# Side-chain replacements in a nanobody against arsenate reductase

The target was arsenate reductase from Carnobacteriaceae.

Target sequence: MLVYYGHPTCTTCKRAEKWLDVNNIAYDWKNIKEETPSKELLTQLLENETVTKRRLFNTSGNLYKELGLKDKLDDLTTEEAVAYLINDGMLIRRPFVTNGKEVTVGFKEDQFSEIWG

Starting nanobody, numbered sequentially along the chain: QVQLQESGGGLVQAGGSLRLSCAASERIDSLPYMGWFRQGPGKEREFAAAIRKHDGTTYYADSVKGRFTISRDNDKNTVYLQMNSLKPDDTAVYYCAAIPPSRGGLVNDPNSYGYWGQGTQVTVSS

Predicted structure:
Amino acid sequence: MLVYYGHPTCTTCKRAEKWLDVNNIAYDWKNIKEETPSKELLTQLLENETVTKRRLFNTSGNLYKELGLKDKLDDLTTEEAVAYLINDGMLIRRPFVTNGKEVTVGFKEDQFSEIWG
Amino acid sequence: QVQLQESGGGLVQAGGSLRLSCAASERIDSLPYMGWFRQGPGKEREFAAAIRKHDGTTYYADSVKGRFTISRDNDKNTVYLQMNSLKPDDTAVYYCAAIPPSRGGLVNDPNSYGYWGQGTQVTVSS
């Protein structure tokens, strides 16, 4: 099952959900505030450089700003970055979508078509 | 281990209405999708409708859109299919089905569904 981590008030999430719905793709919706992707998956994404720390973090979010992460992000190790993300899922860029192997963060229609289509 | 049991089938005149029910043996709020398929005489099983747990989003085959309404009642552990403006072509065995978290694919593909009821006959006379 495609696993979708989003949030009810996330505008980007609504666009991604609409795309999945129009294409009849089944997914298991999870509230990212209540559940995060696994520590192992997040670590693998950063170690393999599949996604940059800047891309994986919700850099426009209030929590990101309150924690002062803009000034710290480049200096975080992978372990430190993942510790932040699993401690509060609202730090993760939404939607985070995975089939256990492939991952997208945020929404771009071309990317969704290529990976999920 | 989810068991699904349909009820509410029967004989109805064209233009009439019928409501199907599907009772689940376990809580349906653990199932990302539940839906209805149908199999007419000499035909393959085809998608009719589905509903998503998360936000209640509904899906319909073009052949039933505007006439059928799927809904769910988590407290009663039940999914319903309200069928209005019935036509003889709607004659089929109607199956309730669910997509568990361990499955996936397209919402309108029977291969995506891991749990199935035994079916209930709906016959629409002209």

All structures and effects on binding described here were computed, and none has been tested by experiment.

## p.Gly104Ile

Predicted binding was far weaker with p.Gly104Ile, in the nanobody's CDR3. Glycine had only grazed the target's Met1, whereas isoleucine rested against it. The added contact did not explain the loss, though the loop may have needed glycine's small size or backbone freedom. The starting nanobody remained the parent, the best design so far and the basis for the next.

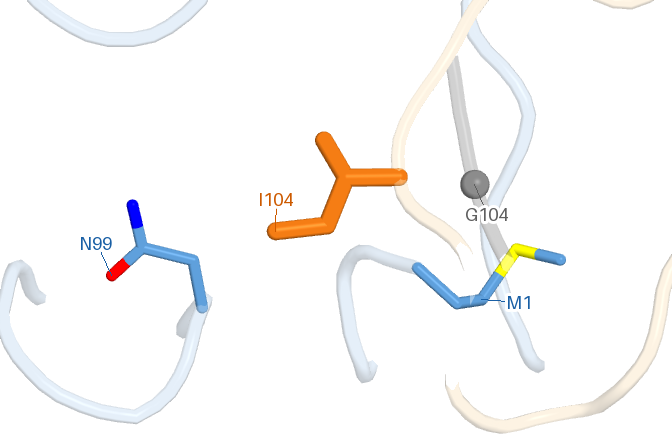
The p.Gly104Ile site, with the old residue in gray, the new side chain in orange and target Met1 and Asn99 in blue. Throughout, dashed lines are the polar contacts of just the one model drawn; only those that persist from model to model count as bonds in the text.

## p.Pro32Leu/p.Arg52Tyr/p.Pro101Arg

The design carrying p.Pro32Leu/p.Arg52Tyr/p.Pro101Arg ranked far worse than the parent. Pro32 in CDR1 had lain against target Met1 and Asp28, which Pro101 in CDR3 only brushed. Arg52 in CDR2 had formed a salt bridge with target Asp21 and a hydrogen bond with target Tyr27. The variant could not be placed reliably on the target, and this design alone could not apportion the blame.

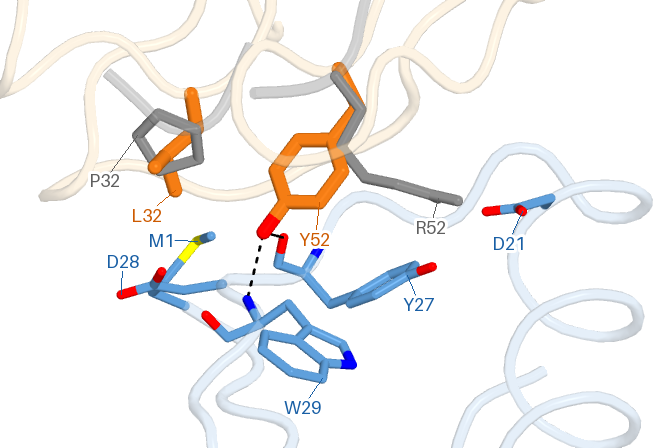
The p.Arg52Tyr and p.Pro32Leu replacements near target Met1, Asp21, Tyr27, Asp28 and Trp29.

## p.Ile99Leu

Computed binding went up with p.Ile99Leu in CDR3, and this design became the parent. Both isomers made hydrophobic contact with target Met1, so the contacts did not account for the gain. Leucine branches farther from the backbone and may have fitted these particular surroundings more comfortably.

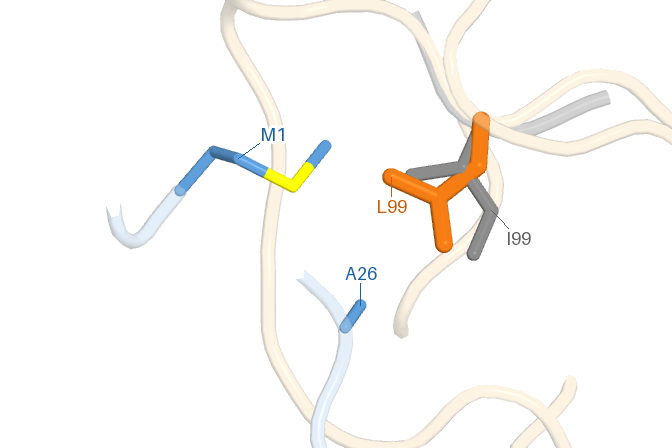
The p.Ile99Leu replacement beside target Met1 and Ala26.

## p.Tyr33Trp/p.Thr57Asp/p.Leu106Phe

Together, p.Tyr33Trp/p.Thr57Asp/p.Leu106Phe were computed to be highly unfavorable. In the parent, Tyr33 of CDR1 lay against target Ala26 and hydrogen-bonded to the backbone of target Tyr27. Leu106 of CDR3 met target Ile25, while Thr57 of CDR2 had no steady partner. Enlarged side chains and a new charge arrived at once, and no dependable model of the complex emerged to separate their effects.

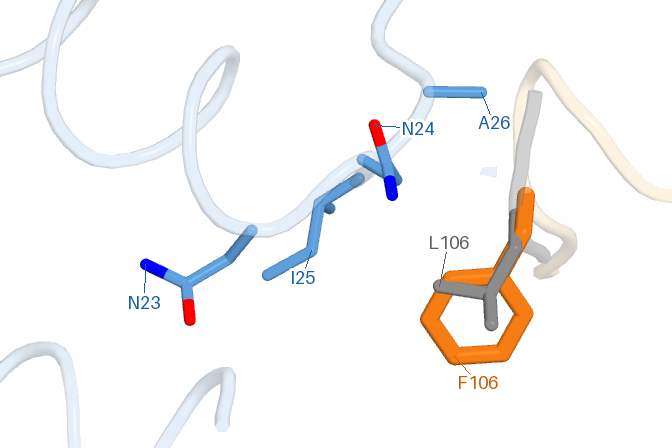
The p.Leu106Phe replacement with target Asn23, Asn24, Ile25 and Ala26.

## p.Tyr59Asn/p.Pro101Tyr/p.Asn108His

With p.Tyr59Asn/p.Pro101Tyr/p.Asn108His, computed binding went down sharply. The hydrogen bond from CDR2 position 59 moved from target Asp21 to Asn24. In CDR3, Tyr101 settled against target Asp28, His108 kept asparagine's contact with target Asn24, and Val107 gained packing there too. However, nanobody Tyr33 lost its hydrogen bond to the backbone of target Tyr27. That loss may have outweighed the additions, but it could not be traced to one replacement.

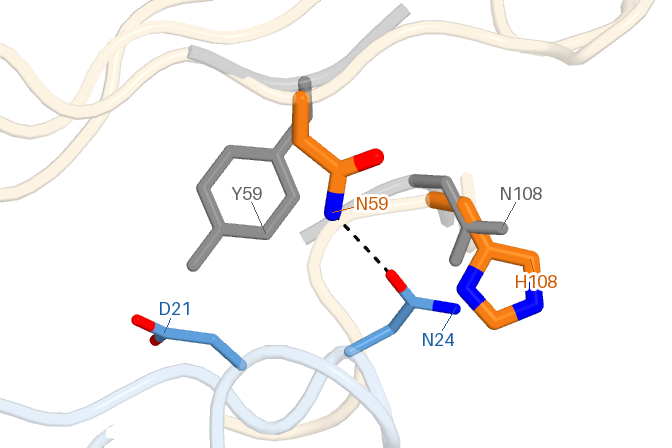
The p.Tyr59Asn and p.Asn108His replacements near target Asp21 and Asn24.

## p.Arg52Tyr/p.His54Ile/p.Gly104Ser

The combination p.Arg52Tyr/p.His54Ile/p.Gly104Ser was expected to hurt binding greatly. It removed the positive charge paired with target Asp21, the CDR2 histidine ring that lay against target Trp29, and the glycine beside target Met1. Any of these could have mattered, and the bound arrangement was too uncertain to reveal new contacts.

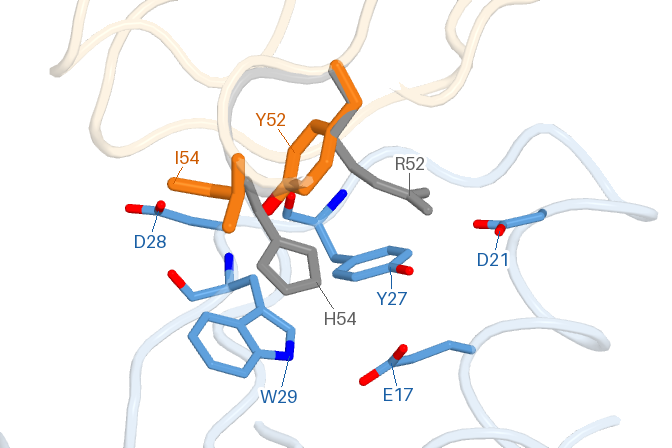
The p.Arg52Tyr and p.His54Ile replacements, overlaid on the parent's pose, near target Glu17, Asp21, Tyr27 and Trp29.

## p.Arg52Tyr

On its own, p.Arg52Tyr ranked far worse than the parent and left the nanobody's position uncertain. Tyrosine can donate a hydrogen bond, as arginine did to target Tyr27, but it has no positive charge to offer target Asp21. Loss of the salt bridge was the likely cause, and it could have been enough to undermine both earlier combinations containing this replacement.

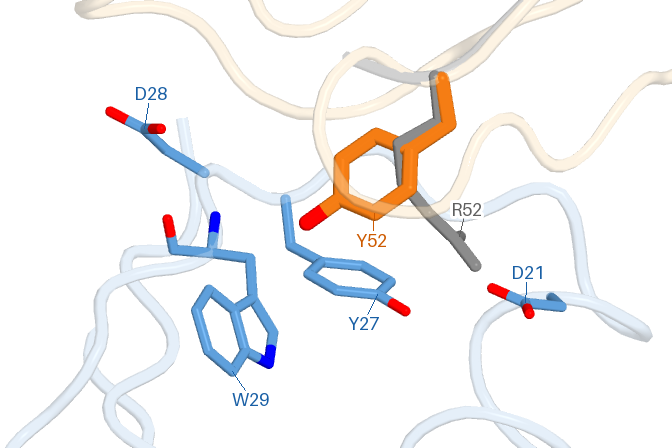
The p.Arg52Tyr variant, overlaid on the parent's pose, with target Asp21, Tyr27, Asp28 and Trp29.

## p.Pro32Lys

The replacement p.Pro32Lys made predicted binding much weaker. Lysine might in principle have paired with target Asp28, but no trustworthy complex was obtained. Proline's compact ring had fitted against target Met1 and Asp28, and its restraint on the backbone may also have shaped CDR1.

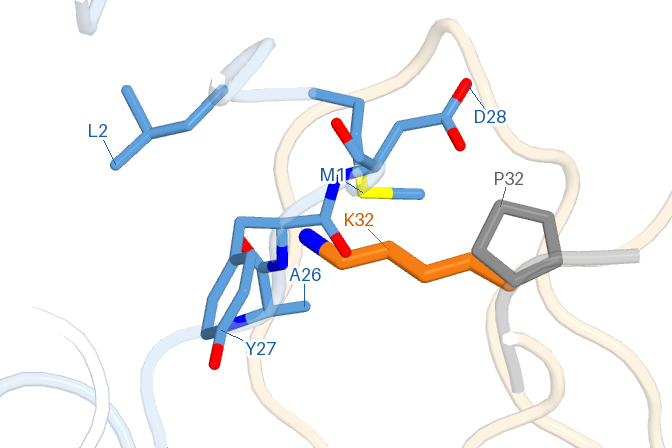
The p.Pro32Lys variant, overlaid on the parent's pose, near target Met1, Tyr27 and Asp28.

## p.Tyr59Phe

The replacement p.Tyr59Phe was computed to be favorable and joined Leu99 in the new parent. Removing the hydroxyl ended the hydrogen bond to target Asp21, and the ring lay against that residue instead. Nanobody Val107 also gained packing with target Asn24. The hydrogen bond was perhaps worth little, since polar groups must shed water to pair with each other.

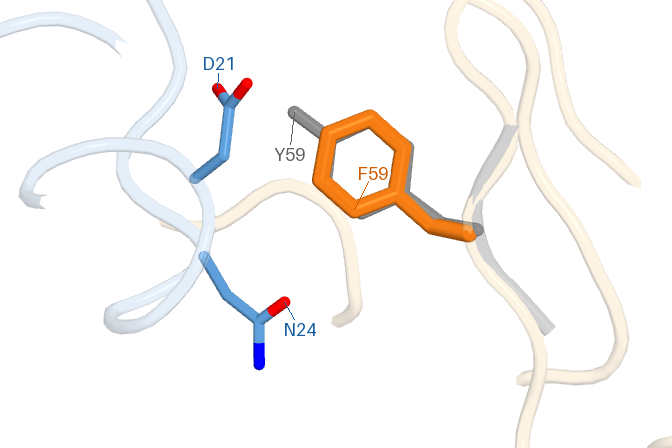
The p.Tyr59Phe replacement beside target Asp21 and Asn24.

## p.Pro32Ser

Computed binding went down with p.Pro32Ser. Serine hydrogen-bonded to target Asp28, and nanobody Pro101 made fuller contact with the same residue. Target Met1, however, lost both its contact with position 32 and its backbone hydrogen bond to Arg103 in CDR3. As with lysine, a polar side chain seemed a poor exchange for proline's shape.

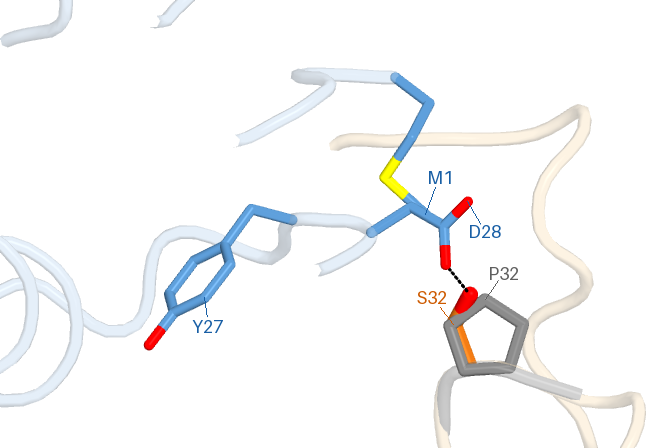
The p.Pro32Ser replacement with target Met1, Tyr27 and Asp28.

## p.Tyr33Trp

Taken alone, p.Tyr33Trp gave far weaker predicted binding. The complex could not be modeled with confidence. Tryptophan is aromatic, but it is bulkier and lacks the hydroxyl, so it probably could not reproduce tyrosine's fit against target Ala26 and the Tyr27 backbone.

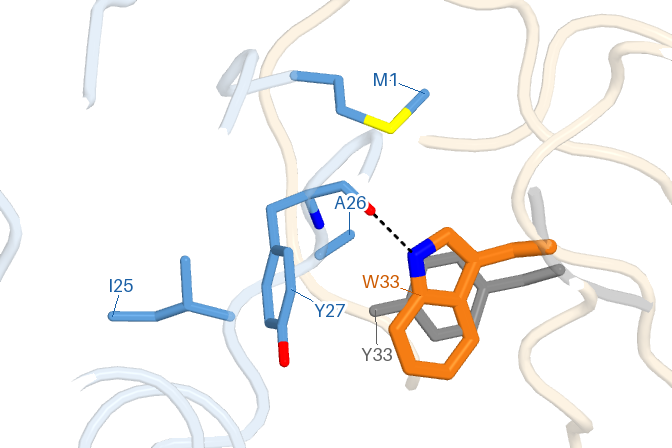
The p.Tyr33Trp replacement near target Met1, Ile25, Ala26 and Tyr27.

## p.Tyr33Arg

At the same position, p.Tyr33Arg was expected to hurt severely. Again no reliable placement emerged. Arginine offers hydrogen-bond donors, but on a flexible, charged side chain. Together with the tryptophan result, this suggested that target Ala26 and Tyr27 were best served by tyrosine's particular pairing of ring and hydroxyl.

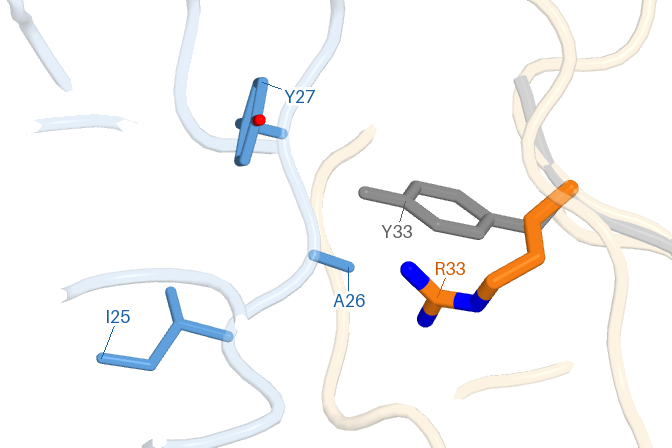
The p.Tyr33Arg variant, overlaid on the parent's pose, with target Ile25, Ala26 and Tyr27.

## p.Pro101Val

The design with p.Pro101Val ranked about level with the parent and was not carried forward. Proline had skimmed target Met1 and Asp28, while valine sat against Asp28. Extra hydrocarbon beside a charged residue apparently added little.

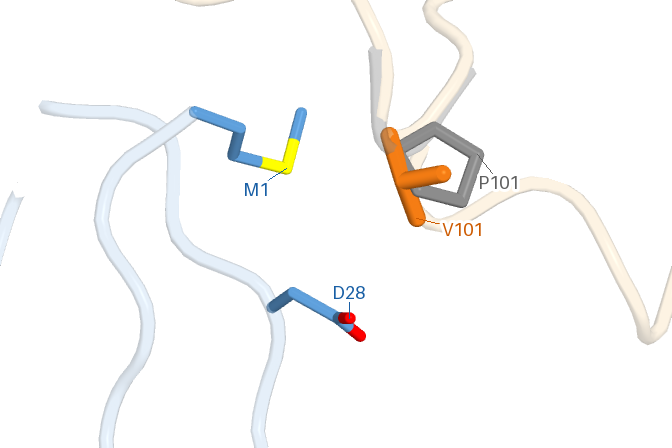
The p.Pro101Val replacement beside target Met1 and Asp28.

## p.Val107Lys

Predicted binding was weaker after p.Val107Lys in CDR3. Valine had nestled against target Asn24 and Ala26, with a main-chain hydrogen bond to Asn24. The variant adopted a different pose, in which Lys107 hydrogen-bonded with target Asn87. The long, charged side chain may have been incompatible with the close fit of the original arrangement.

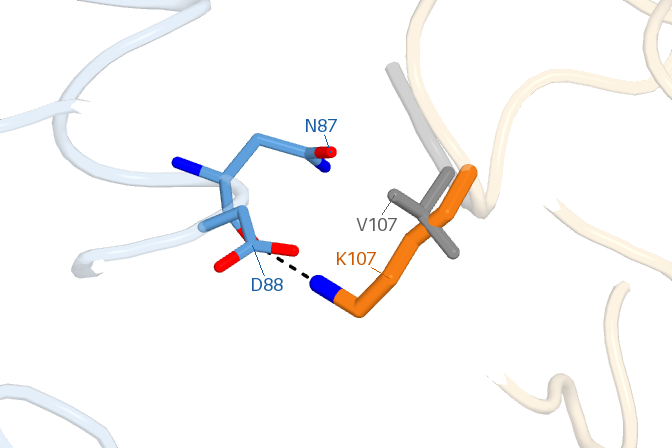
The p.Val107Lys replacement near target Asn87 and Asp88, with the parent overlaid on the new pose.

## p.Thr57Asp

By itself, p.Thr57Asp was computed to be unfavorable. Threonine made only glancing contact with target Asp21 in this parent, and aspartate brought a like charge close to it. A salt bridge appeared between nanobody Lys53 and target Asp28, but it seemingly did not offset the repulsion.

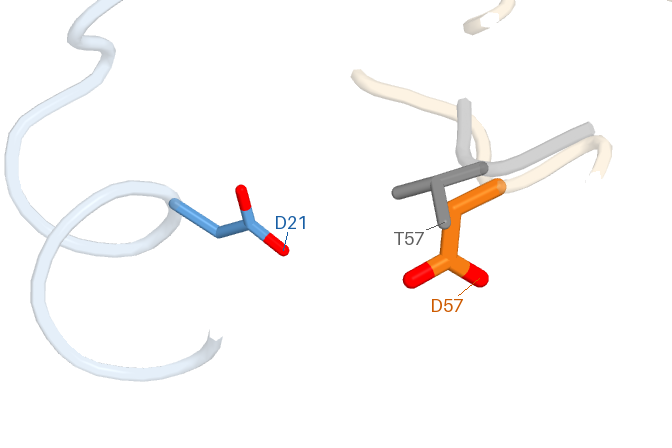
The p.Thr57Asp replacement beside target Asp21.

## p.Leu31Phe/p.Arg52Lys/p.Lys53Arg

With p.Leu31Phe/p.Arg52Lys/p.Lys53Arg, predicted binding was stronger, and all three replacements passed into the parent. Position 31 in CDR1 had no steady target contact before or after. Lys52 preserved the salt bridge to target Asp21 and the contacts with target Tyr27, while Arg53 added a salt bridge to target Asp28.

Nanobody His54 also gained a hydrogen bond to target Trp29, although its neighbor Asp55 came close to the like charges of target Glu17 and Asp21. The new salt bridge was a plausible source of the gain, but no replacement was tested alone.

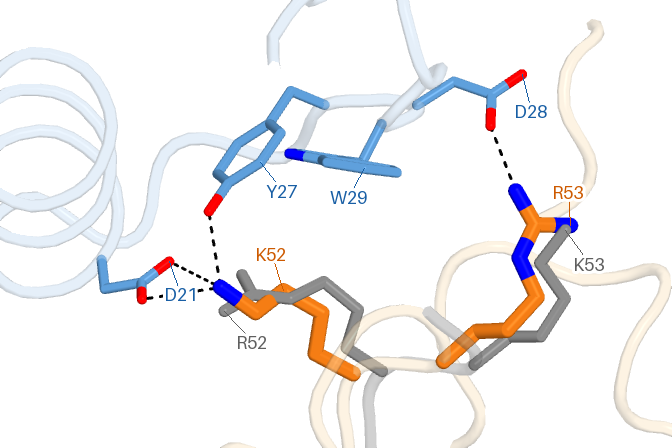
The p.Arg52Lys and p.Lys53Arg replacements with target Asp21, Tyr27, Asp28 and Trp29.

## p.Leu99Ile

The reversion p.Leu99Ile left computed binding essentially unchanged, and the parent kept leucine. Where leucine had rested against target Met1, isoleucine only brushed Met1 and Ala26, while nanobody Tyr33 gained packing with target Tyr27. Leucine's earlier advantage thus appeared to depend on the surrounding sequence.

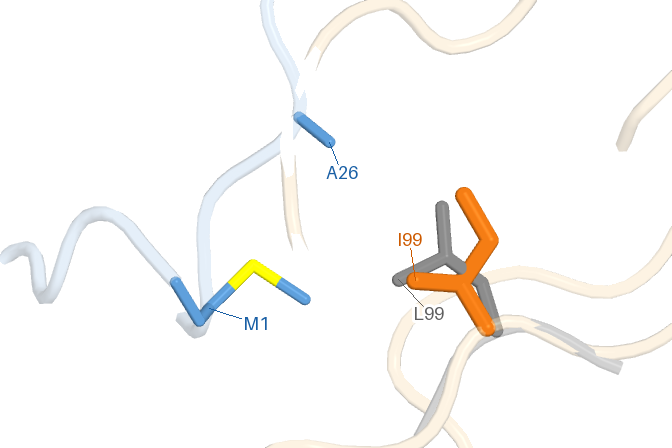
The p.Leu99Ile replacement beside target Met1 and Ala26.

## The final design and the target's preferences

The best design carried p.Leu31Phe/p.Arg52Lys/p.Lys53Arg/p.Tyr59Phe/p.Ile99Leu. It ranked far better than the starting nanobody, and its interface was predicted with confidence.

Final sequence: QVQLQESGGGLVQAGGSLRLSCAASERIDSFPYMGWFRQGPGKEREFAAAIKRHDGTTFYADSVKGRFTISRDNDKNTVYLQMNSLKPDDTAVYYCAALPPSRGGLVNDPNSYGYWGQGTQVTVSS

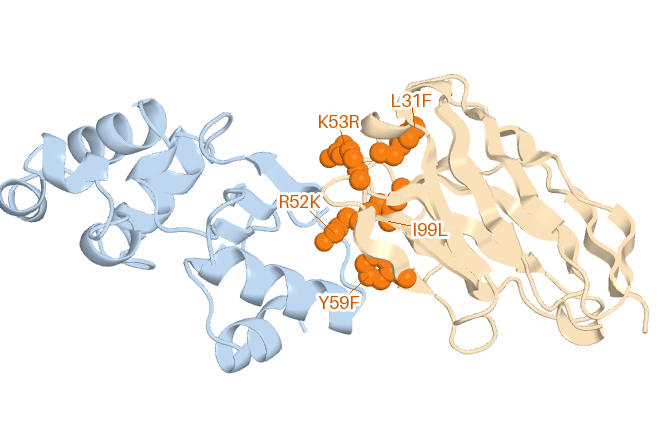
The final complex, with the target in pale blue, the nanobody in pale orange and side chains that differ from the start as orange spheres.

The predictions favored a nanobody that met the target's acidic residues with positive charge: lysine or arginine at position 52 for Asp21 and, less certainly, arginine at 53 for Asp28. Nearby, they preferred phenylalanine at nanobody position 59, while His54 stayed against target Trp29. In CDR1, Pro32 and Tyr33 outranked every alternative tried.

CDR3 held on through its backbone, with Arg103, Gly105 and Val107 hydrogen-bonded to the main chain of target Met1, Ala26 and Asn24, respectively. Aliphatic side chains at nanobody positions 99, 106 and 107 supplied the accompanying packing.

The predictions disfavored an uncharged ring at nanobody position 52, an acid at 57, a bulky replacement for Gly104 and lysine at 107. They also went against designs that gained local contacts while losing hydrogen bonds to the target's backbone.